# Designing a Binder for a DUF2241 Domain: Problems and Solutions

The target is a DUF2241 domain-containing protein from Desulfonatronum thiosulfatophilum; the sequence shown may be one domain of it. The binder is a three-helix miniprotein of 69 residues. Structures and outcomes alike are computed, a model's reading of the interface rather than a laboratory result.

Target sequence: MNAETELQTLIATMKPSLHAQPYVFCSIDEVVFARLPFIPLGTFHEPEGVTIIATREQASDSGLEFDMSWACVTLEVRSSLMAVGFLALITARLARTGISVKPVSAFQHDQLFVPW

Starting design: DEEEPSGAAALLRLLILALAGEINAAEARRAVERLAEYFEKYGPSPETRDKIIKGLTEIADELEERERQ

Folding the sequences together gives this model.
Amino acid sequence: MNAETELQTLIATMKPSLHAQPYVFCSIDEVVFARLPFIPLGTFHEPEGVTIIATREQASDSGLEFDMSWACVTLEVRSSLMAVGFLALITARLARTGISVKPVSAFQHDQLFVPW
Amino acid sequence: DEEEPSGAAALLRLLILALAGEINAAEARRAVERLAEYFEKYGPSPETRDKIIKGLTEIADELEERERQ
Repeated sequence: MNAETELQTLIATMKPSLHAQPYVFCSIDEVVFARLPFIPLGTFHEPEGVTIIATREQASDSGLEFDMSWACVTLEVRSSLMAVGFLALITARLARTGISVKPVSAFQHDQLFVPW
Repeated sequence: DEEEPSGAAALLRLLILALAGEINAAEARRAVERLAEYFEKYGPSPETRDKIIKGLTEIADELEERERQ
């Protein structure tokens, strides 16, 4: 079975789930991060600060700054089963349309963020 | 003052469903028509709206072409 056939099979089993709420990406310092009153959807420590992914409501309620809001689509197929090139296919197609995508690959699933 | 959704998630979801073979051309065309009706009443900037609708229409067109073969 070639890689293209495997990709088509994997795509056929995918079930995208749209989250009901808009999300934001914030960069906050370590002190603010340590005192957050909620658990972010995701975090990534960088030299400039901690990137967090939070619902817009969580960020607003905590007084955090952000630029734009994002919709979150979860690919229900486990990330370890993701066929080679699937994310590249999706992101290239959306780029041709002029739509930004932020992919976040977690252990169980990939998340795709697009403008809200 | 909540901003209206851009429709980018709808485009992404339609693309995924089309690639998965889980939506046919008639269903895709109906989805495009419903979103276009929504944009007449609500929706993002005209520039964003036009990009999203174009993307959705292209997917529906591709499904129609595939079904004719």

How does the starting design sit? In the predicted complex, helix 1 does most of the work. Its L11, L12, L15, I16 and L19 lie against a greasy target surface that includes I11, V73, I90, L94 and L112. The loop before it meets the target's tail at P115 and W116, with S6 hydrogen-bonding there. From helix 3, I52 touches the target's I99, and E62 forms a salt bridge with the target's R93. Each step below tests swaps on the best design so far, the incumbent.

## 1. P5I + G7A + A8N + R13Y

Problem: Four swaps fall in the first loop and helix 1. Does this end of the binder gain from a polar N8 and an aromatic Y13?

Solution: The variant comes out ahead in the prediction and becomes the incumbent. N8 keeps A8's contact with the target's V114, adds I99, and its side chain hydrogen-bonds to the backbone of P115. Y13 still covers P16 and now reaches L18. I5 has only a weak hold on W116, and some loop hydrogen bonds disappear. An aromatic ring probably suits P16 better than a charged arginine, though the four swaps were not separated.

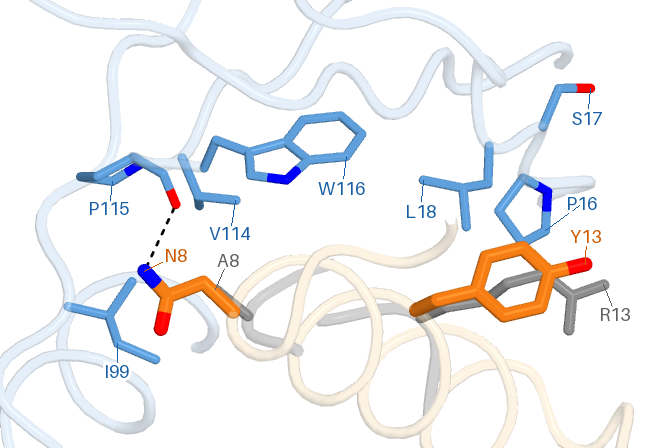
A8N and R13Y near the target's P16, L18, I99, V114 and W116, with old side chains gray, new ones orange and target residues blue. These views use one predicted model apiece and draw its polar contacts as dashes; the text follows the consensus of the predictions, so the two can differ.

## 2. T48Y + G55A

Problem: Both swaps are on helix 3, at the edge of the interface. Can small changes there matter?

Solution: Yes; the pair comes out ahead in the prediction and is carried forward. Direct contact changes little: Y48 grazes the target's I99 and A55 grazes T97. Nearby, K51's side chain gains a hydrogen bond to the backbone of T97. Alanine generally favors a helix more than glycine does, which may help, but the two swaps were made together.

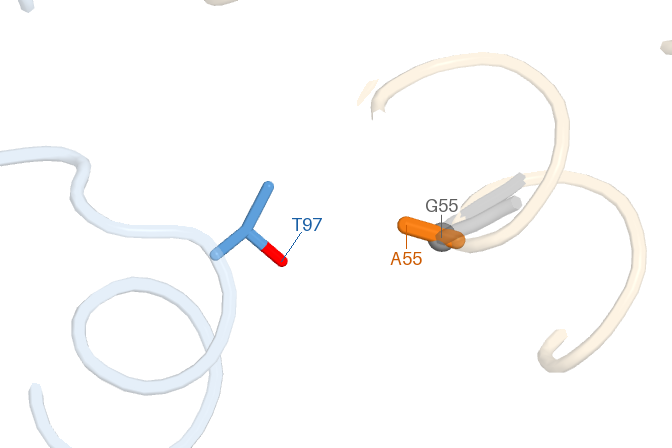
G55A on helix 3, beside the target's T97.

## 3. S6T + L15M + L19I + E58G

Problem: Three of these swaps are conservative, and the fourth puts glycine in helix 3. Is similar good enough?

Solution: The set comes out far behind in the prediction, so the incumbent stays. T6 still touches W116 but loses S6's side-chain hydrogen bond to its backbone. M15 and I19 keep greasy contacts, including the target's I90, while G58 loses E58's faint touch on R93 and R96. Glycine may loosen the helix, but the contacts alone don't account for so large a drop.

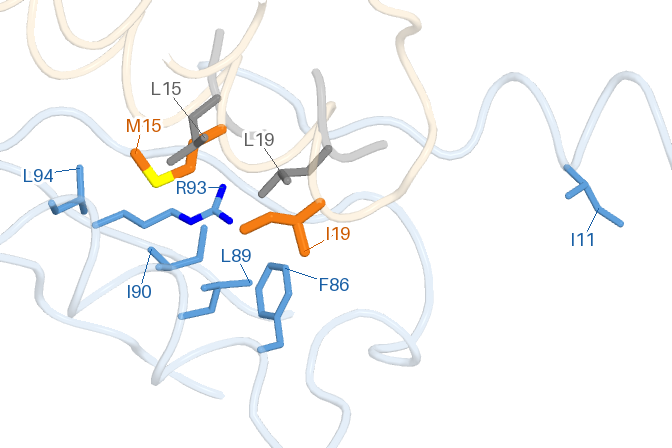
L15M and L19I among the target's F86, L89, I90, R93 and L94.

## 4. L17F + E62V

Problem: Helix 1 receives a larger greasy side chain, and helix 3 exchanges a charged one for valine. Can the interface absorb both?

Solution: This pair comes out far behind in the prediction; neither swap is kept. F17 still rests on the target's P16, as L17 did. V62, however, cannot form E62's salt bridge with R93. Losing that charge pairing is a likely part of the cost, though F17 may contribute too.

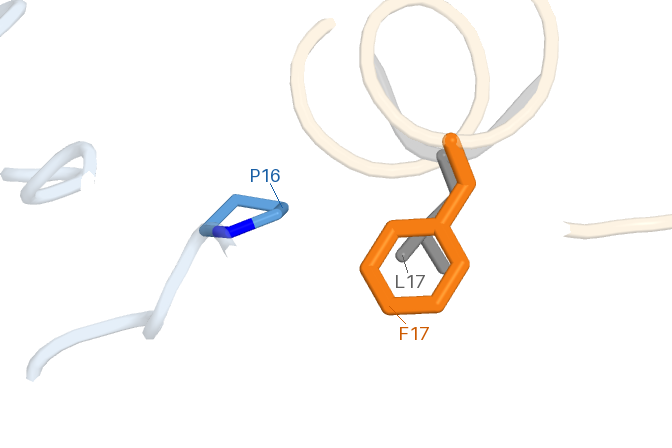
L17F beside the target's P16.

## 5. A9F + I16F

Problem: Two phenylalanines enter helix 1. Does more aromatic surface mean a better fit?

Solution: Not here: the variant comes out far behind in the prediction, and the incumbent stands. The binder takes up a different pose. F9 meets the target's T97 and I99, whereas F16 touches nothing steadily; I16 had been set against P16 and L75. The added bulk probably doesn't fit the original arrangement, but which ring is responsible remains open.

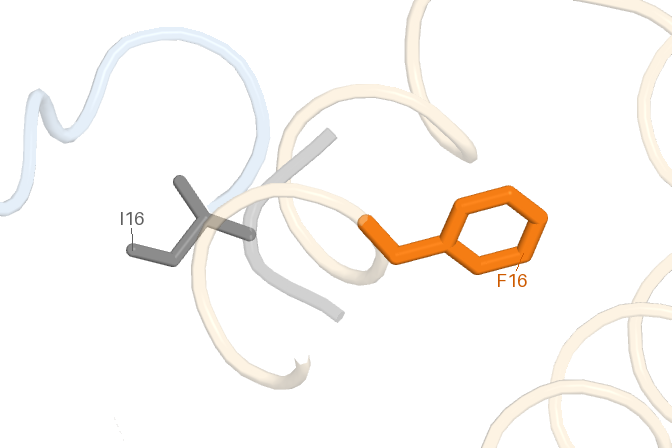
I16F, with the old binder laid onto the new pose and no target residue close enough to be drawn.

## 6. S6D + N8I + L19D + A20P

Problem: The first loop gains a charge, and helix 1 gets an isoleucine, an aspartate and a proline. How much change can this face take?

Solution: The combination comes out far behind in the prediction, with no placement the model trusts, so new contacts can't be read. At stake were S6's and N8's hydrogen bonds to the tail, L19's contact with the target's L89 and A20's with I11. A charge at 19 and a proline within a helix are both plausible culprits. The incumbent is unchanged.

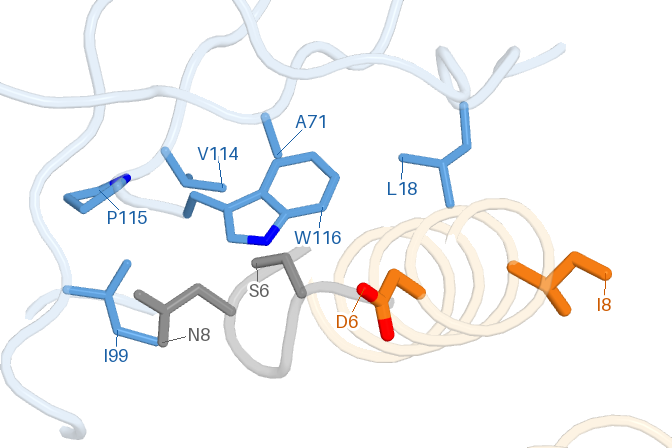
S6D and N8I, laid onto the earlier design's pose, near the target's I99, V114, P115 and W116.

## 7. E4H + I16D + E22D

Problem: Two swaps sit in loops, while I16D places a negative charge on helix 1. Will the surface tolerate it?

Solution: The variant comes out far behind in the prediction, again without a trustworthy pose. In the incumbent, which remains, I16 nestles against the target's P16 and L75, while E4 and E22 make only slight contacts. An aspartate facing that greasy patch is the likeliest problem, but the other two swaps were not ruled out.

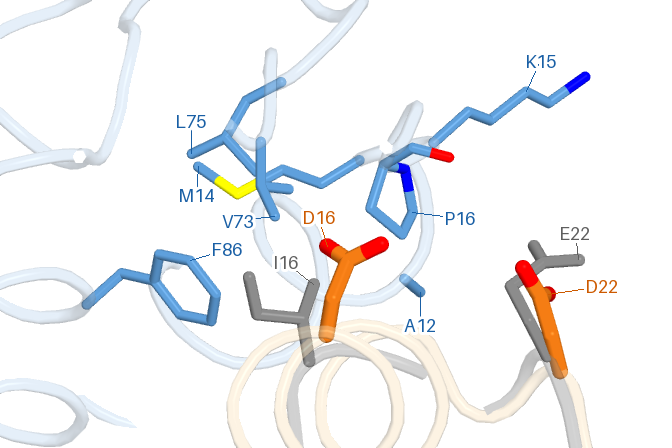
I16D and E22D, laid onto the earlier design's pose, near the target's M14, P16, V73 and L75.

## 8. E2D + Y13D + E58S

Problem: Here a loop acid is shortened, helix 1's tyrosine becomes aspartate, and helix 3 gains a serine. Can new polar contacts compensate?

Solution: They do not; the trio comes out far behind in the prediction and is dropped. D13 touches M14 but gives up Y13's contacts with the target's P16, S17 and L18. D2 loses E2's salt bridge with the target's R56, while S58 gains a hydrogen bond to R93. Replacing a broad aromatic side chain with a small charged one probably hurts, alongside the lost salt bridge.

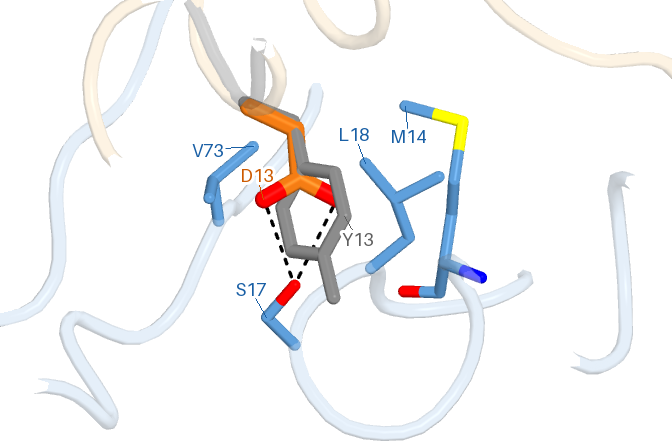
Y13D near the target's M14, S17, L18 and V73, with the old binder laid onto the new pose.

## 9. I16Y + E22V + Y48F

Problem: Position 16 on helix 1 now receives a tyrosine, with smaller changes at 22 and 48. Would a ring with a hydroxyl work there?

Solution: The variant comes out far behind in the prediction, and the incumbent holds. Y16 touches the target's L75 and F86, and its side chain hydrogen-bonds to the backbone of E76. Yet the pose shifts: Y13 loses L18, L17 loses P16 and S6 loses its hydrogen bond to W116. Tyrosine's extra size may force the shift, outweighing its new contacts.

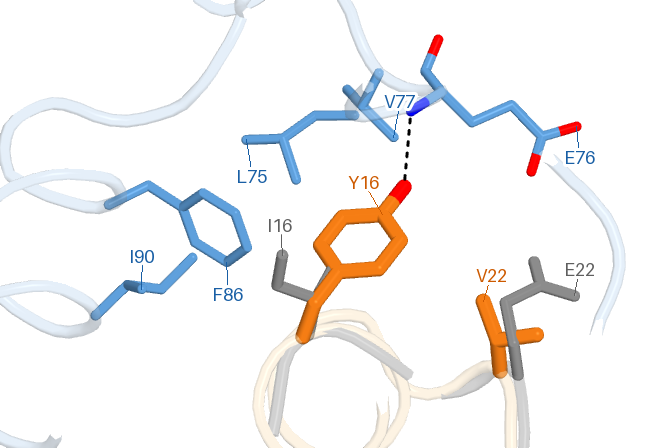
I16Y and E22V near the target's L75, E76, F86 and I90, with the old binder laid onto the new pose.

## 10. A9S + L17V + L19F + K51I

Problem: Three helix 1 positions are resized, and helix 3's lysine becomes isoleucine. Is the interface flexible about shape?

Solution: This set comes out behind in the prediction, by less than the preceding failures, and isn't adopted. S9 remains a light contact and F19 still meets the target's L89. V17, though, no longer holds P16, and I51 loses K51's hydrogen bond to T97's backbone. Valine's shorter side chain may explain the first loss; the swaps' separate costs are unknown.

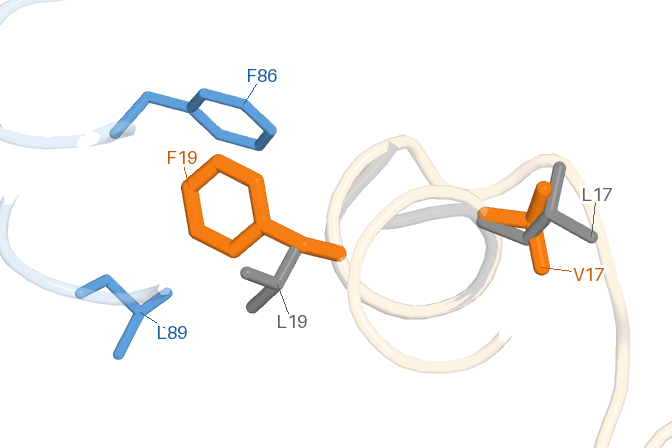
L17V and L19F near the target's F86 and L89, with the old binder laid onto the new pose.

## 11. A9G + E22L + A31E

Problem: Position 9 shrinks, the loop after helix 1 gains a leucine, and helix 2 gains a glutamate. Does any of this improve the fit?

Solution: The trio comes out ahead in the prediction and becomes the incumbent. G9 keeps only light contacts, and E31 doesn't touch the target. L22, by contrast, lies against the target's P16, where E22 merely grazed A12 and M14. Y13 and I16 also gain V73, and L15 gains L94. A greasy leucine plausibly suits P16 better than a charged glutamate, but the gain belongs to the set.

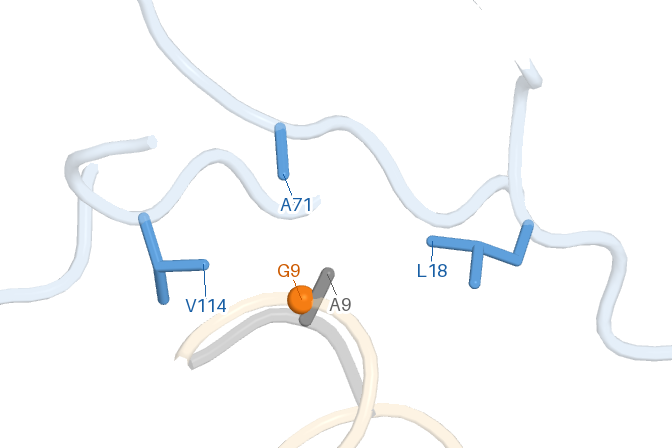
A9G near the target's L18, A71 and V114.

## 12. L12E + I16L + L17A + E62A

Problem: Three helix 1 leucine or isoleucine positions change, and helix 3 loses an acid. How much of this core is replaceable?

Solution: The variant comes out far behind in the prediction and yields no reliable pose. The incumbent's L12 sits among the target's V73, L94, L112 and V114, with I16 and L17 nearby and E62 paired with R93. Putting a charge into that greasy setting is a likely fault, although the four swaps can't be told apart.

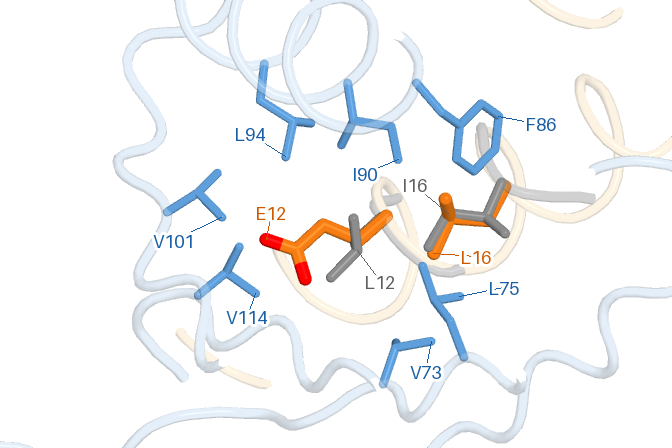
L12E and I16L, laid onto the earlier design's pose, near the target's V73, L75, I90, L94 and V114.

## 13. I5Y + L11V + Y13L + K51E

Problem: An aromatic enters the loop while another leaves helix 1, L11 is trimmed, and K51 reverses charge. Do these balance out?

Solution: No; the set comes out behind in the prediction, and the incumbent remains. Y5 touches W116 no better than I5. V11 trades the target's L94 and T97 for I99, L13 drops S17 and V73, and E51 loses all of K51's contact with T97. Leucine's smaller reach compared with tyrosine may be part of the loss.

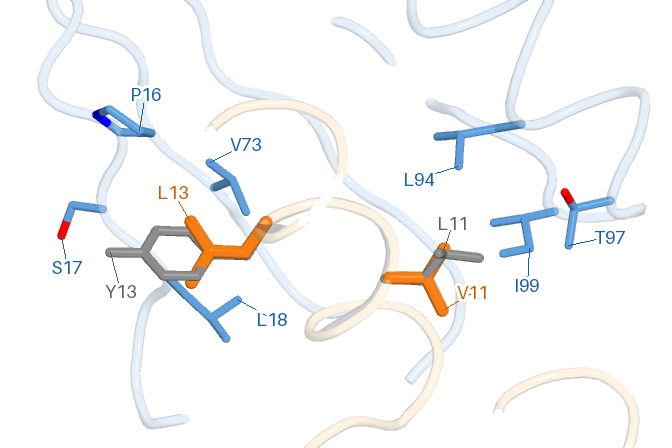
L11V and Y13L near the target's P16, S17, V73, L94 and I99.

## 14. E3P + R34E

Problem: One swap stiffens the first loop; the other reverses a charge on helix 2. Does either register?

Solution: Together they come out level with the incumbent in the prediction, and it is retained. P3 brushes the target's W116 just as E3 did, and position 34 has no steady contact before or after. With so little changed at the interface, a flat result is unsurprising.

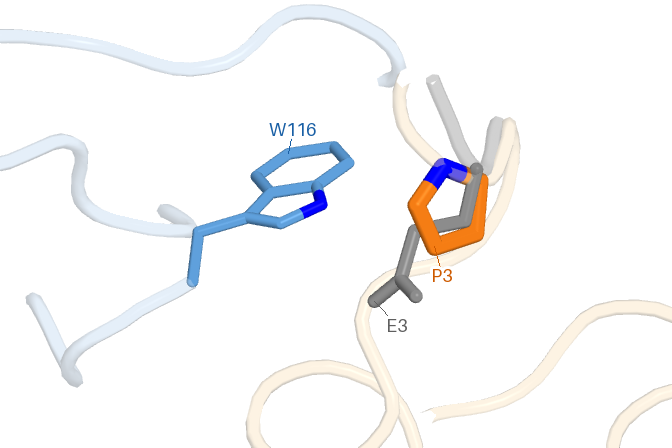
E3P beside the target's W116.

## 15. Y42Q + R49A

Problem: A tyrosine on helix 2 and an arginine on helix 3 are replaced. Are these large side chains needed?

Solution: Apparently not for binding: the pair comes out even in the prediction, and the incumbent is kept. None of the old or new side chains steadily contacts the target, which fits the lack of change.

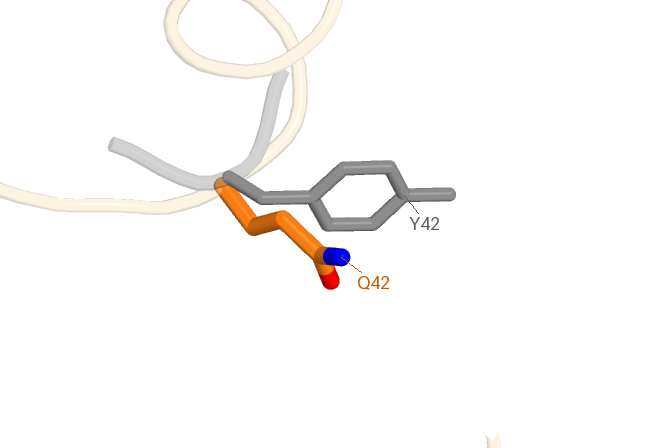
Y42Q on helix 2, with no target residue close enough to be drawn.

## 16. Y13E + L19I + E62Y

Problem: Helix 1 exchanges an aromatic for an acid and reshapes a leucine, while helix 3 exchanges an acid for an aromatic. Can the roles move?

Solution: The variant comes out far behind in the prediction; nothing is carried forward. E13 keeps the target's P16 and L18 but loses S17 and V73. Y62 loses the salt bridge with R93. I19 still has greasy neighbors in F86 and L89. Tyrosine lacks the negative charge to replace E62, a probable contributor.

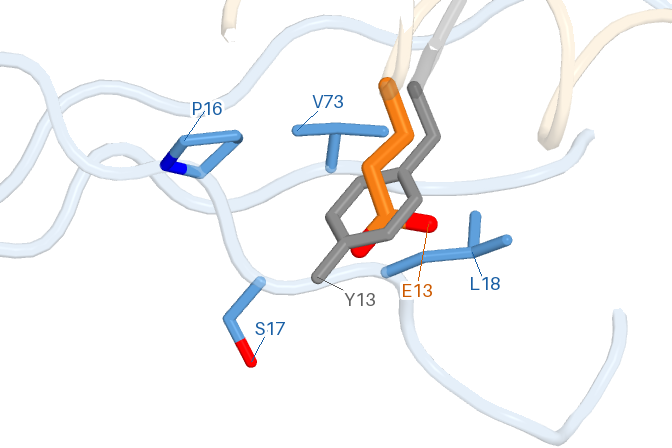
Y13E near the target's P16, S17, L18 and V73.

## 17. N8V + L19I + A20Y + I59E

Problem: N8 becomes greasy, two more helix 1 positions change, and helix 3 gains an acid. Is a new salt bridge enough to pay for this?

Solution: It isn't; the set comes out far behind in the prediction, and the incumbent stands. E59 does pair with the target's R93 and R96. V8 keeps I99 and V114 but can't make N8's side-chain hydrogen bond to P115's backbone, a likely cost. Y20 moves from M14 to F86, and I19 meets L89 and I90, so blame remains shared.

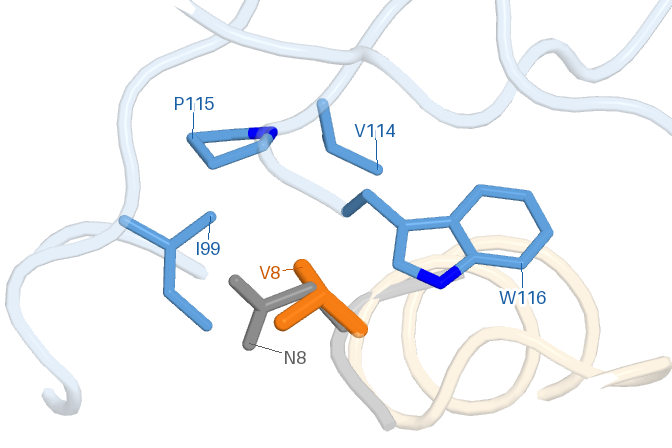
N8V near the target's I99, V114, P115 and W116.

## 18. D1N + R66A

Problem: Both swaps lie near the chain ends, and each removes a charge. Does the target notice?

Solution: The pair comes out level in the prediction, leaving the incumbent in place. Neither position steadily contacts the target before or after, consistent with its indifference.

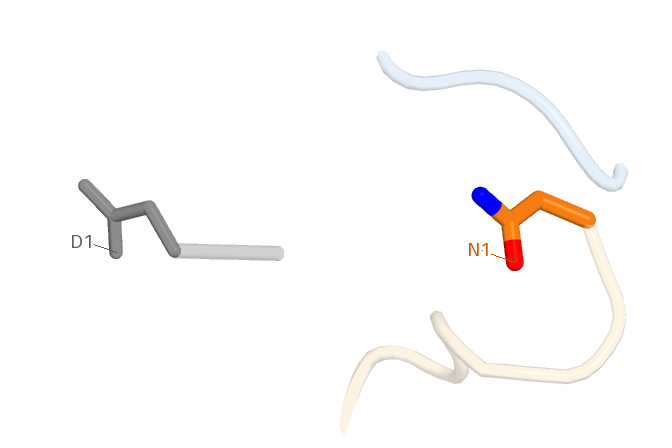
D1N, with the old binder laid onto the new pose and no target residue close enough to be drawn.

## The final design

The overall best is the variant from step 11, combining the swaps from steps 1, 2 and 11. It comes out far ahead of the starting design in the prediction, with a confident predicted interface.

Final design: DEEEISANGALLYLLILALAGLINAAEARREVERLAEYFEKYGPSPEYRDKIIKALTEIADELEERERQ

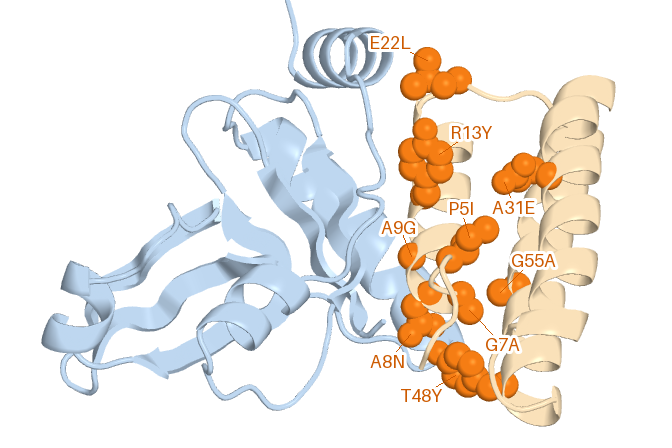
The whole final complex, target pale blue and binder pale orange, with side chains that differ from the start as orange spheres.

## What does this target want from a binder?

The predictions favor a greasy helix 1. L11, L12, L15, I16, L17 and L19 cover a surface including the target's P16, V73, L75, F86, I90 and L94. Position 16 looks especially demanding: phenylalanine, aspartate, tyrosine and leucine all appeared in variants that fell far behind, though always with other swaps. Changes at 17 and 19 also never came out ahead, even conservative ones.

At position 13, tyrosine is favored over the aspartate, leucine and glutamate tried. At position 22, leucine reaches P16. Position 9 seems to prefer something small, since glycine sits in the winning set and phenylalanine in a failed one.

Polar groups matter at particular points. The predictions favor S6 and N8 hydrogen-bonding to the target's tail, K51 reaching T97's backbone, and E62 pairing with R93. Every variant that replaced E62 fell far behind, but never through that swap alone.

What should be avoided? Charges in the greasy helix 1 face, proline within that helix, and the loss of E62's negative charge are the main suspects. Positions away from the target, such as 1, 42, 49 and 66, appear freer to change.